User: The target is an HPt domain-containing protein from Pseudomonas: MSNNPVDFNVLSTLRDVMEAEYPALLKVFISDSTLRVNDMTLLLRDPSFTTSATASLQRLGLMAHSFKGSTGNMGATHLSELCLQLEEQGRGMVEADDAQIRSLVSQIRDEFFVVRAIFERELERCHANH

The starting antibody Fv is: VH: QVQLVQSGAEVKKPGASVKVSCKASGYTLGLAYAHWVRQAPGQGLEWMGRIDLGDGETKYAPRLQDRVTMTRDTSTSTVYMELSSLRSEDTAVYYCARGESGLGKYWGQGTTVTVSS VL: DVVMTQSPLSLPVTLGQPASISCKSSQSVLEILGIHLVNWFQQRPGQSPRRLIYWASNRASGVPDRFSGSGSGTDFTLKISRVEAEDVGVYYCMQKGLEQNTFGQGTRLEIK

Predicted starting complex, target first:
Amino acid sequence: MSNNPVDFNVLSTLRDVMEAEYPALLKVFISDSTLRVNDMTLLLRDPSFTTSATASLQRLGLMAHSFKGSTGNMGATHLSELCLQLEEQGRGMVEADDAQIRSLVSQIRDEFFVVRAIFERELERCHANH
Amino acid sequence: QVQLVQSGAEVKKPGASVKVSCKASGYTLGLAYAHWVRQAPGQGLEWMGRIDLGDGETKYAPRLQDRVTMTRDTSTSTVYMELSSLRSEDTAVYYCARGESGLGKYWGQGTTVTVSS
Amino acid sequence: DVVMTQSPLSLPVTLGQPASISCKSSQSVLEILGIHLVNWFQQRPGQSPRRLIYWASNRASGVPDRFSGSGSGTDFTLKISRVEAEDVGVYYCMQKGLEQNTFGQGTRLEIK
Repeated sequence: MSNNPVDFNVLSTLRDVMEAEYPALLKVFISDSTLRVNDMTLLLRDPSFTTSATASLQRLGLMAHSFKGSTGNMGATHLSELCLQLEEQGRGMVEADDAQIRSLVSQIRDEFFVVRAIFERELERCHANH
Repeated sequence: QVQLVQSGAEVKKPGASVKVSCKASGYTLGLAYAHWVRQAPGQGLEWMGRIDLGDGETKYAPRLQDRVTMTRDTSTSTVYMELSSLRSEDTAVYYCARGESGLGKYWGQGTTVTVSS
Repeated sequence: DVVMTQSPLSLPVTLGQPASISCKSSQSVLEILGIHLVNWFQQRPGQSPRRLIYWASNRASGVPDRFSGSGSGTDFTLKISRVEAEDVGVYYCMQKGLEQNTFGQGTRLEIK
């Protein structure tokens, strides 16, 4: 079982393929992911959000599904797994639980901050070495 | 303005090797990678491989990996491509492409290599 | 190996008219965060190639805005909105893959 927030074999492969465009890819991920985490947080704070409303859960599930894909592309495997769990709640694959959904979004935010710090350090290495 | 100048035309016999050079002149900051692409007479482009100019790491097309070697000399801003065990089908124009990403912004003038008995 | 297949291989066009070149891959092209790693190159007669389009749809520096690229998955297109005499040449698509880069066979654009 990997304990690393980021799979560096995935990053090494991306660096080889993207070449000098690799830092731009990291920047796109950080910027896009920051917006996604903020959107999830805002959805849960919206007074109209309820786990009993199909539309609220479907929207959350779509957000989780999309973020699962992008985090997986970038080797953030634990963050991607948290997104899968949130997606299962939002798409009705398990019984929705408001407390568990809010806990998952909190865990997603916390894990993203760890991943972001790693990628920001990787960006610094790219600028220093190239 | 960057200019890439390649070494001159070569005529080789089958079984020999050829080493083509590609030297950058002018403002060379941002030349992080060099790619080699060849074009047989009347044919399309074939990617051969690339070298990371920072650490010398290479990636070669699988079809050529047993015969191609790419190196660099950072002190002269020159990259080299060597192709061994030449065959008549290796007759082609060999291009270097250098720059920040992809096949790069800058291309050399091409080096004709003719392999004939 | 990923095979890139261009059509048409020969494209005669009347000056001032649009042109469209298709490039289809044998497998889905590598996509990372919505970015498709497909490039387009132009080779004018007697000249070295130059890059026109990167990431499927981004115009390289100095390329006129009459050139545009689009596509996703396996299907990619280069369009020239109004062909000029200087556009004569051979156009190549290329995918960037995990193991290698591969070019299409080329499309020769000629003025009728």

Where do they meet?

Model: Numbering runs sequentially along each chain. Target E19, in a loop, pairs with heavy-chain R50 and light-chain K96, while light-chain CDR1 lies against a largely hydrophobic helical patch that includes target L25, F29 and M74. All structures and effects are computed, not measured, and come from comparing predicted interfaces.

User: What does light-chain G97W do?

Model: It is predicted to be very harmful. This CDR3 glycine only grazes target V17, and with tryptophan the antibody cannot be placed reliably. The loop may lack room for the ring or need glycine's flexibility.

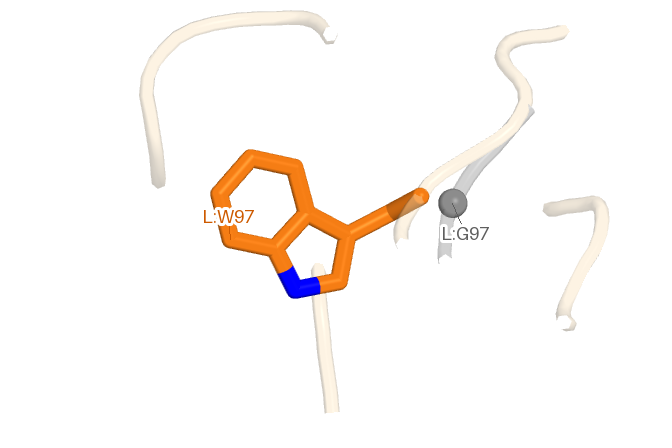
Light-chain G97W laid onto the earlier pose, old side chain gray and new orange, with no target residue (otherwise blue) near enough to draw. Here and below, any dashes link polar atoms that lie close in one sampled model; the text goes by what most predictions agree on, which may be fewer bonds.

User: And light-chain N101H?

Model: A large predicted gain makes this design the running best. The CDR3 asparagine has no stable contact, whereas histidine hydrogen-bonds to target E19, probably reaching the carboxylate more easily. Heavy-chain H35 gives up its own bond to that glutamate, and heavy-chain K59 gains a salt bridge to target D16.

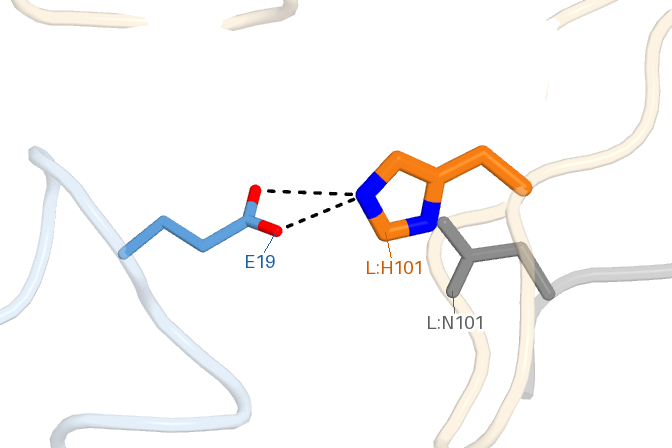
Light-chain N101H beside target E19.

User: With that carried forward, what about heavy-chain R50I?

Model: It is a predicted loss. The CDR2 arginine forms salt bridges to target D16 and E19, while uncharged isoleucine merely rests against the latter. Heavy-chain K59 switches from target D16 to E19, apparently without making up the difference.

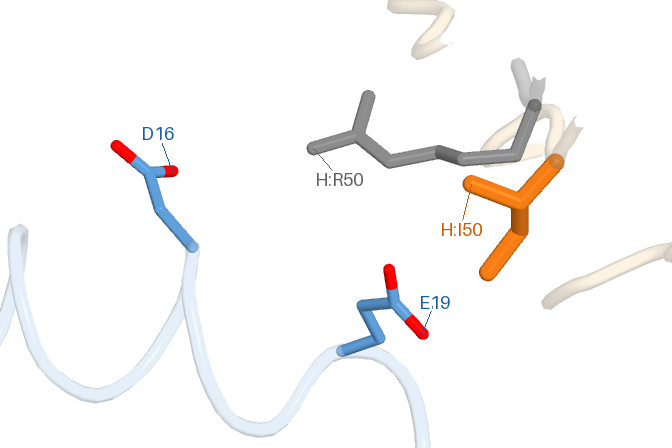
Heavy-chain R50I with target D16 and E19.

User: How does heavy-chain E100Y fare?

Model: The predicted loss is large. This CDR3 glutamate only brushes target A20 and E21, yet tyrosine leaves the binding arrangement uncertain. Such light contacts do not explain the result.

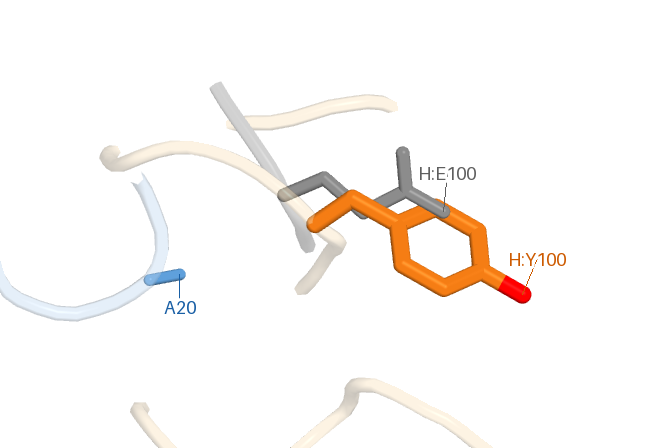
Heavy-chain E100Y near target A20.

User: What happens with light-chain L33A?

Model: This substitution is predicted to be very harmful. The CDR1 leucine nestles against target L25, F29, S70 and M74. With alanine the antibody shifts, and the residue meets target V28 and D32, with a backbone hydrogen bond to target S70. A methyl group seems too small to fill the original patch.

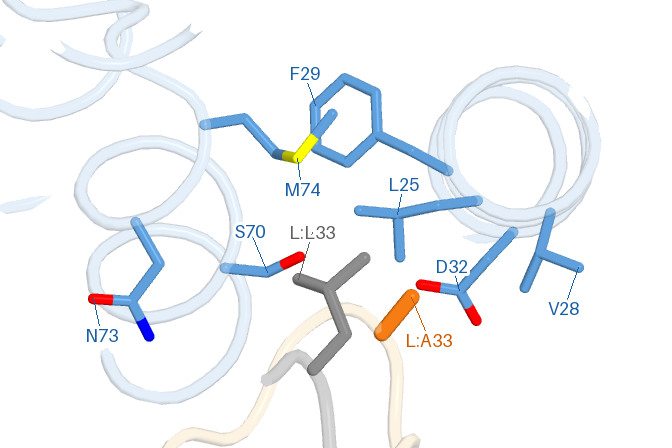
Light-chain L33A amid target L25, V28, F29, D32, S70 and M74.

User: And light-chain H101K?

Model: It is predicted to be harmless, about level with the running best, which keeps histidine. A salt bridge to target E19 replaces the hydrogen bond, suggesting that either kind of partner satisfies the carboxylate.

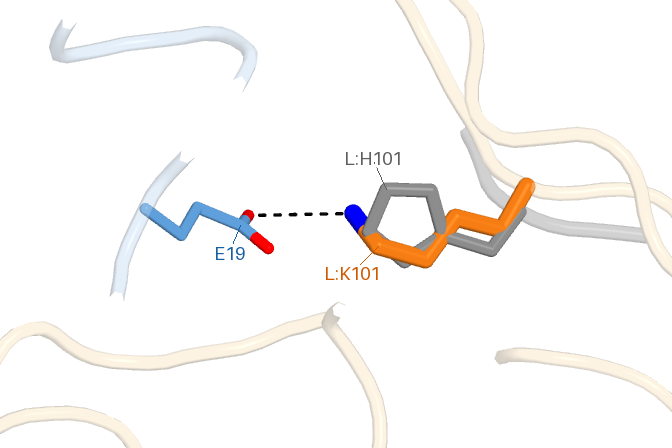
Light-chain H101K next to target E19.

User: What does light-chain L33F give?

Model: It gives a predicted loss. Phenylalanine retains target F29 and S70 but trades target L25 and M74 for V28 and D32. The flat ring probably fits less snugly than leucine, and new packing of light-chain L30 and L98 against target V17 does not offset the change.

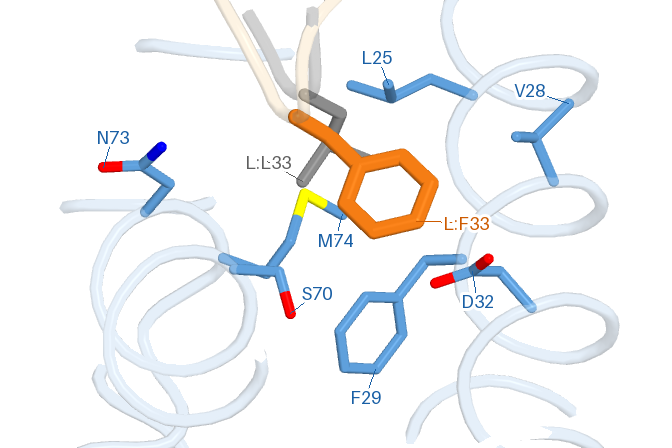
Light-chain L33F among target L25, V28, F29, D32, S70 and M74.

User: What about light-chain L33V?

Model: A large loss is predicted. Valine touches target V28 and F29 but loses leucine's hold on target L25, S70 and M74, and heavy-chain R50 loses its salt bridge to target E19. Valine is hydrophobic too, but appears too short for this patch.

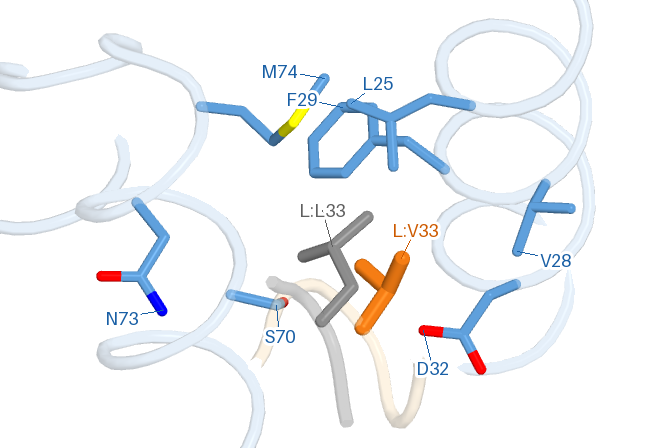
Light-chain L33V with target L25, V28, F29, S70 and M74.

User: How does heavy-chain G102L compare?

Model: It is predicted to be very harmful. The CDR3 glycine hydrogen-bonds through its backbone to target E21; leucine loses that bond and only skims target E19 and E21. The added side chain may keep the backbone from approaching.

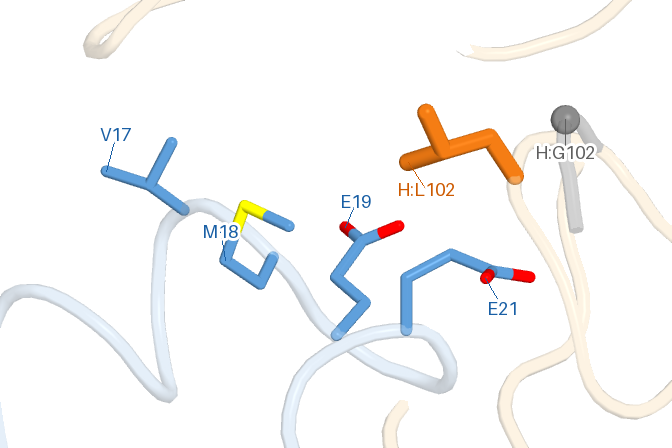
Heavy-chain G102L near target V17, M18, E19 and E21.

User: And heavy-chain K105M?

Model: This is predicted to be helpful, and the design becomes the running best. Neither residue at this CDR3 position steadily touches the target, so the effect is probably indirect. Heavy-chain L31 gains packing against target Y22 and P23 and a backbone-to-backbone hydrogen bond with target C126, while heavy-chain G102 loses its bond to target E21.

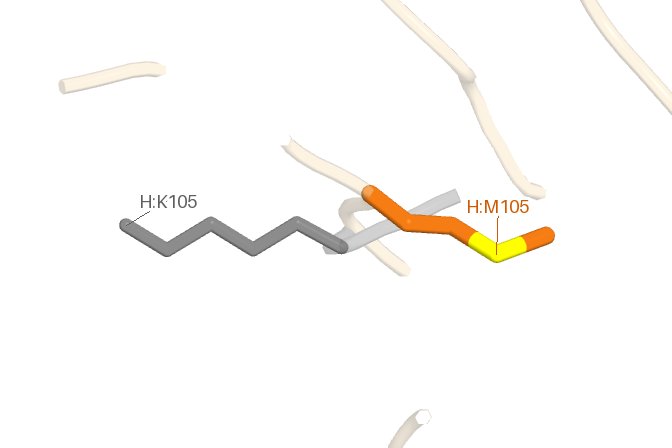
Heavy-chain K105M, with no target residue close enough to draw.

User: Building on that, what does heavy-chain D52W do?

Model: It brings a large predicted loss. The CDR2 aspartate forms a salt bridge with target R15, whereas tryptophan finds no lasting partner. Heavy-chain L31 also loses target Y22, P23 and C126, so both lost charge and added bulk may matter.

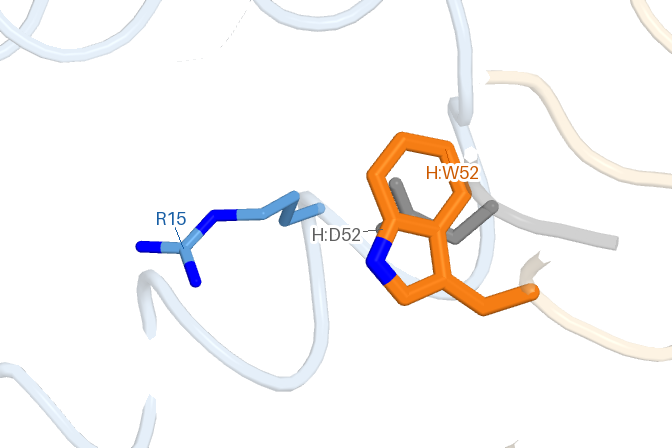
Heavy-chain D52W beside target R15.

User: What about heavy-chain R50K?

Model: That is predicted to be very harmful. Lysine keeps the salt bridge to target E19, but the one to target D16 becomes a hydrogen bond to its backbone. Heavy-chain L31, Y33 and S101 lose contacts too. Since isoleucine also falls short, arginine's broad, charged tip seems to matter for spanning both acids.

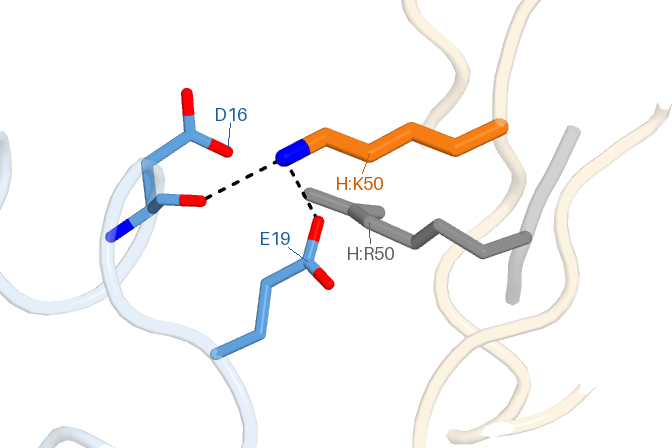
Heavy-chain R50K with target D16 and E19.

User: How does heavy-chain G30T fare?

Model: It is predicted to be harmless but no improvement, so the running best keeps glycine. That CDR1 glycine lightly touches target C126, H127 and H130. Threonine settles against target H127, but heavy-chain L31 loses its backbone bond to target C126, and the changes may cancel.

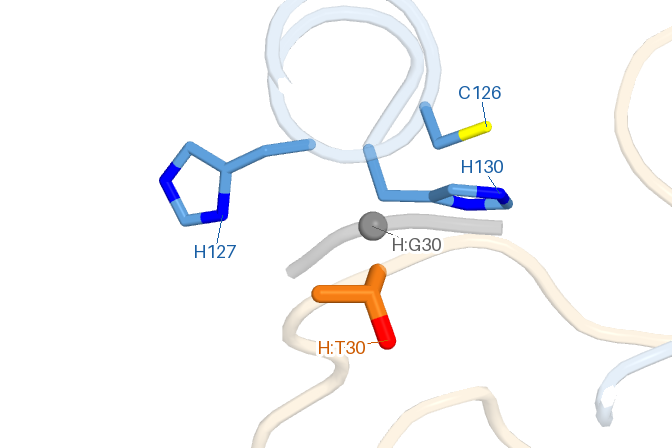
Heavy-chain G30T near target C126, H127 and H130.

User: And heavy-chain Y33H?

Model: The design shows a large predicted loss. The CDR1 tyrosine covers target E19 and A20, while histidine lies against target D16 and E19. Heavy-chain L31 loses target Y22, P23 and C126, suggesting that the larger ring helps position this loop.

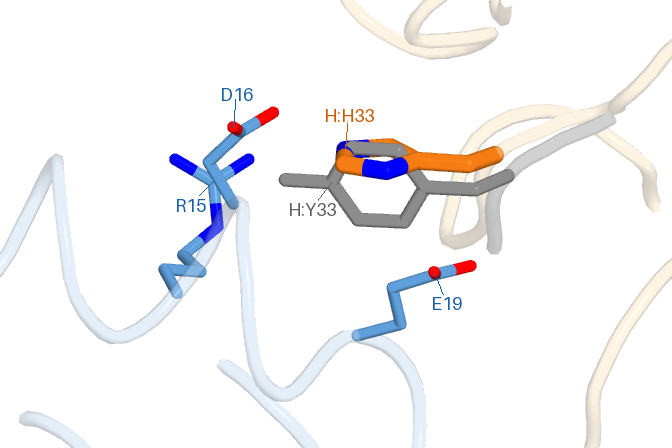
Heavy-chain Y33H with target R15, D16 and E19, the old binder laid onto the new pose.

User: Which design is best overall?

Model: The one combining light-chain N101H and heavy-chain K105M, a large predicted gain over the start with a confidently modelled interface: VH: QVQLVQSGAEVKKPGASVKVSCKASGYTLGLAYAHWVRQAPGQGLEWMGRIDLGDGETKYAPRLQDRVTMTRDTSTSTVYMELSSLRSEDTAVYYCARGESGLGMYWGQGTTVTVSS VL: DVVMTQSPLSLPVTLGQPASISCKSSQSVLEILGIHLVNWFQQRPGQSPRRLIYWASNRASGVPDRFSGSGSGTDFTLKISRVEAEDVGVYYCMQKGLEQHTFGQGTRLEIK

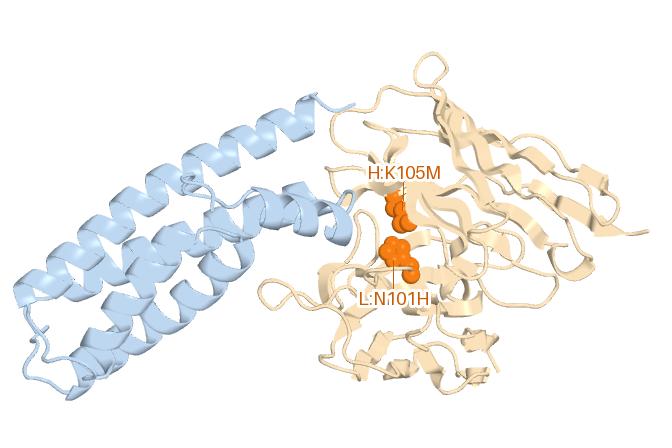
The whole final complex, target pale blue and binder pale orange, with side chains that differ from the start as orange spheres.

User: What does this target want from a binder?

Model: The predictions favor complementary partners for target R15, D16 and E19: aspartate at heavy-chain 52, arginine at heavy-chain 50, and histidine or lysine at light-chain 101. They also favor tyrosine at heavy-chain 33 over target E19 and A20, and leucine at light-chain 33 in the hydrophobic patch, where phenylalanine does worse and shorter side chains much worse. Methionine is preferred to lysine at heavy-chain 105, apparently indirectly.

They argue against bulky replacements at light-chain G97 and heavy-chain D52, E100 and G102, and against assuming that similar residues are interchangeable: at heavy-chain 50 and light-chain 33, shape seems to matter alongside charge or hydrophobicity.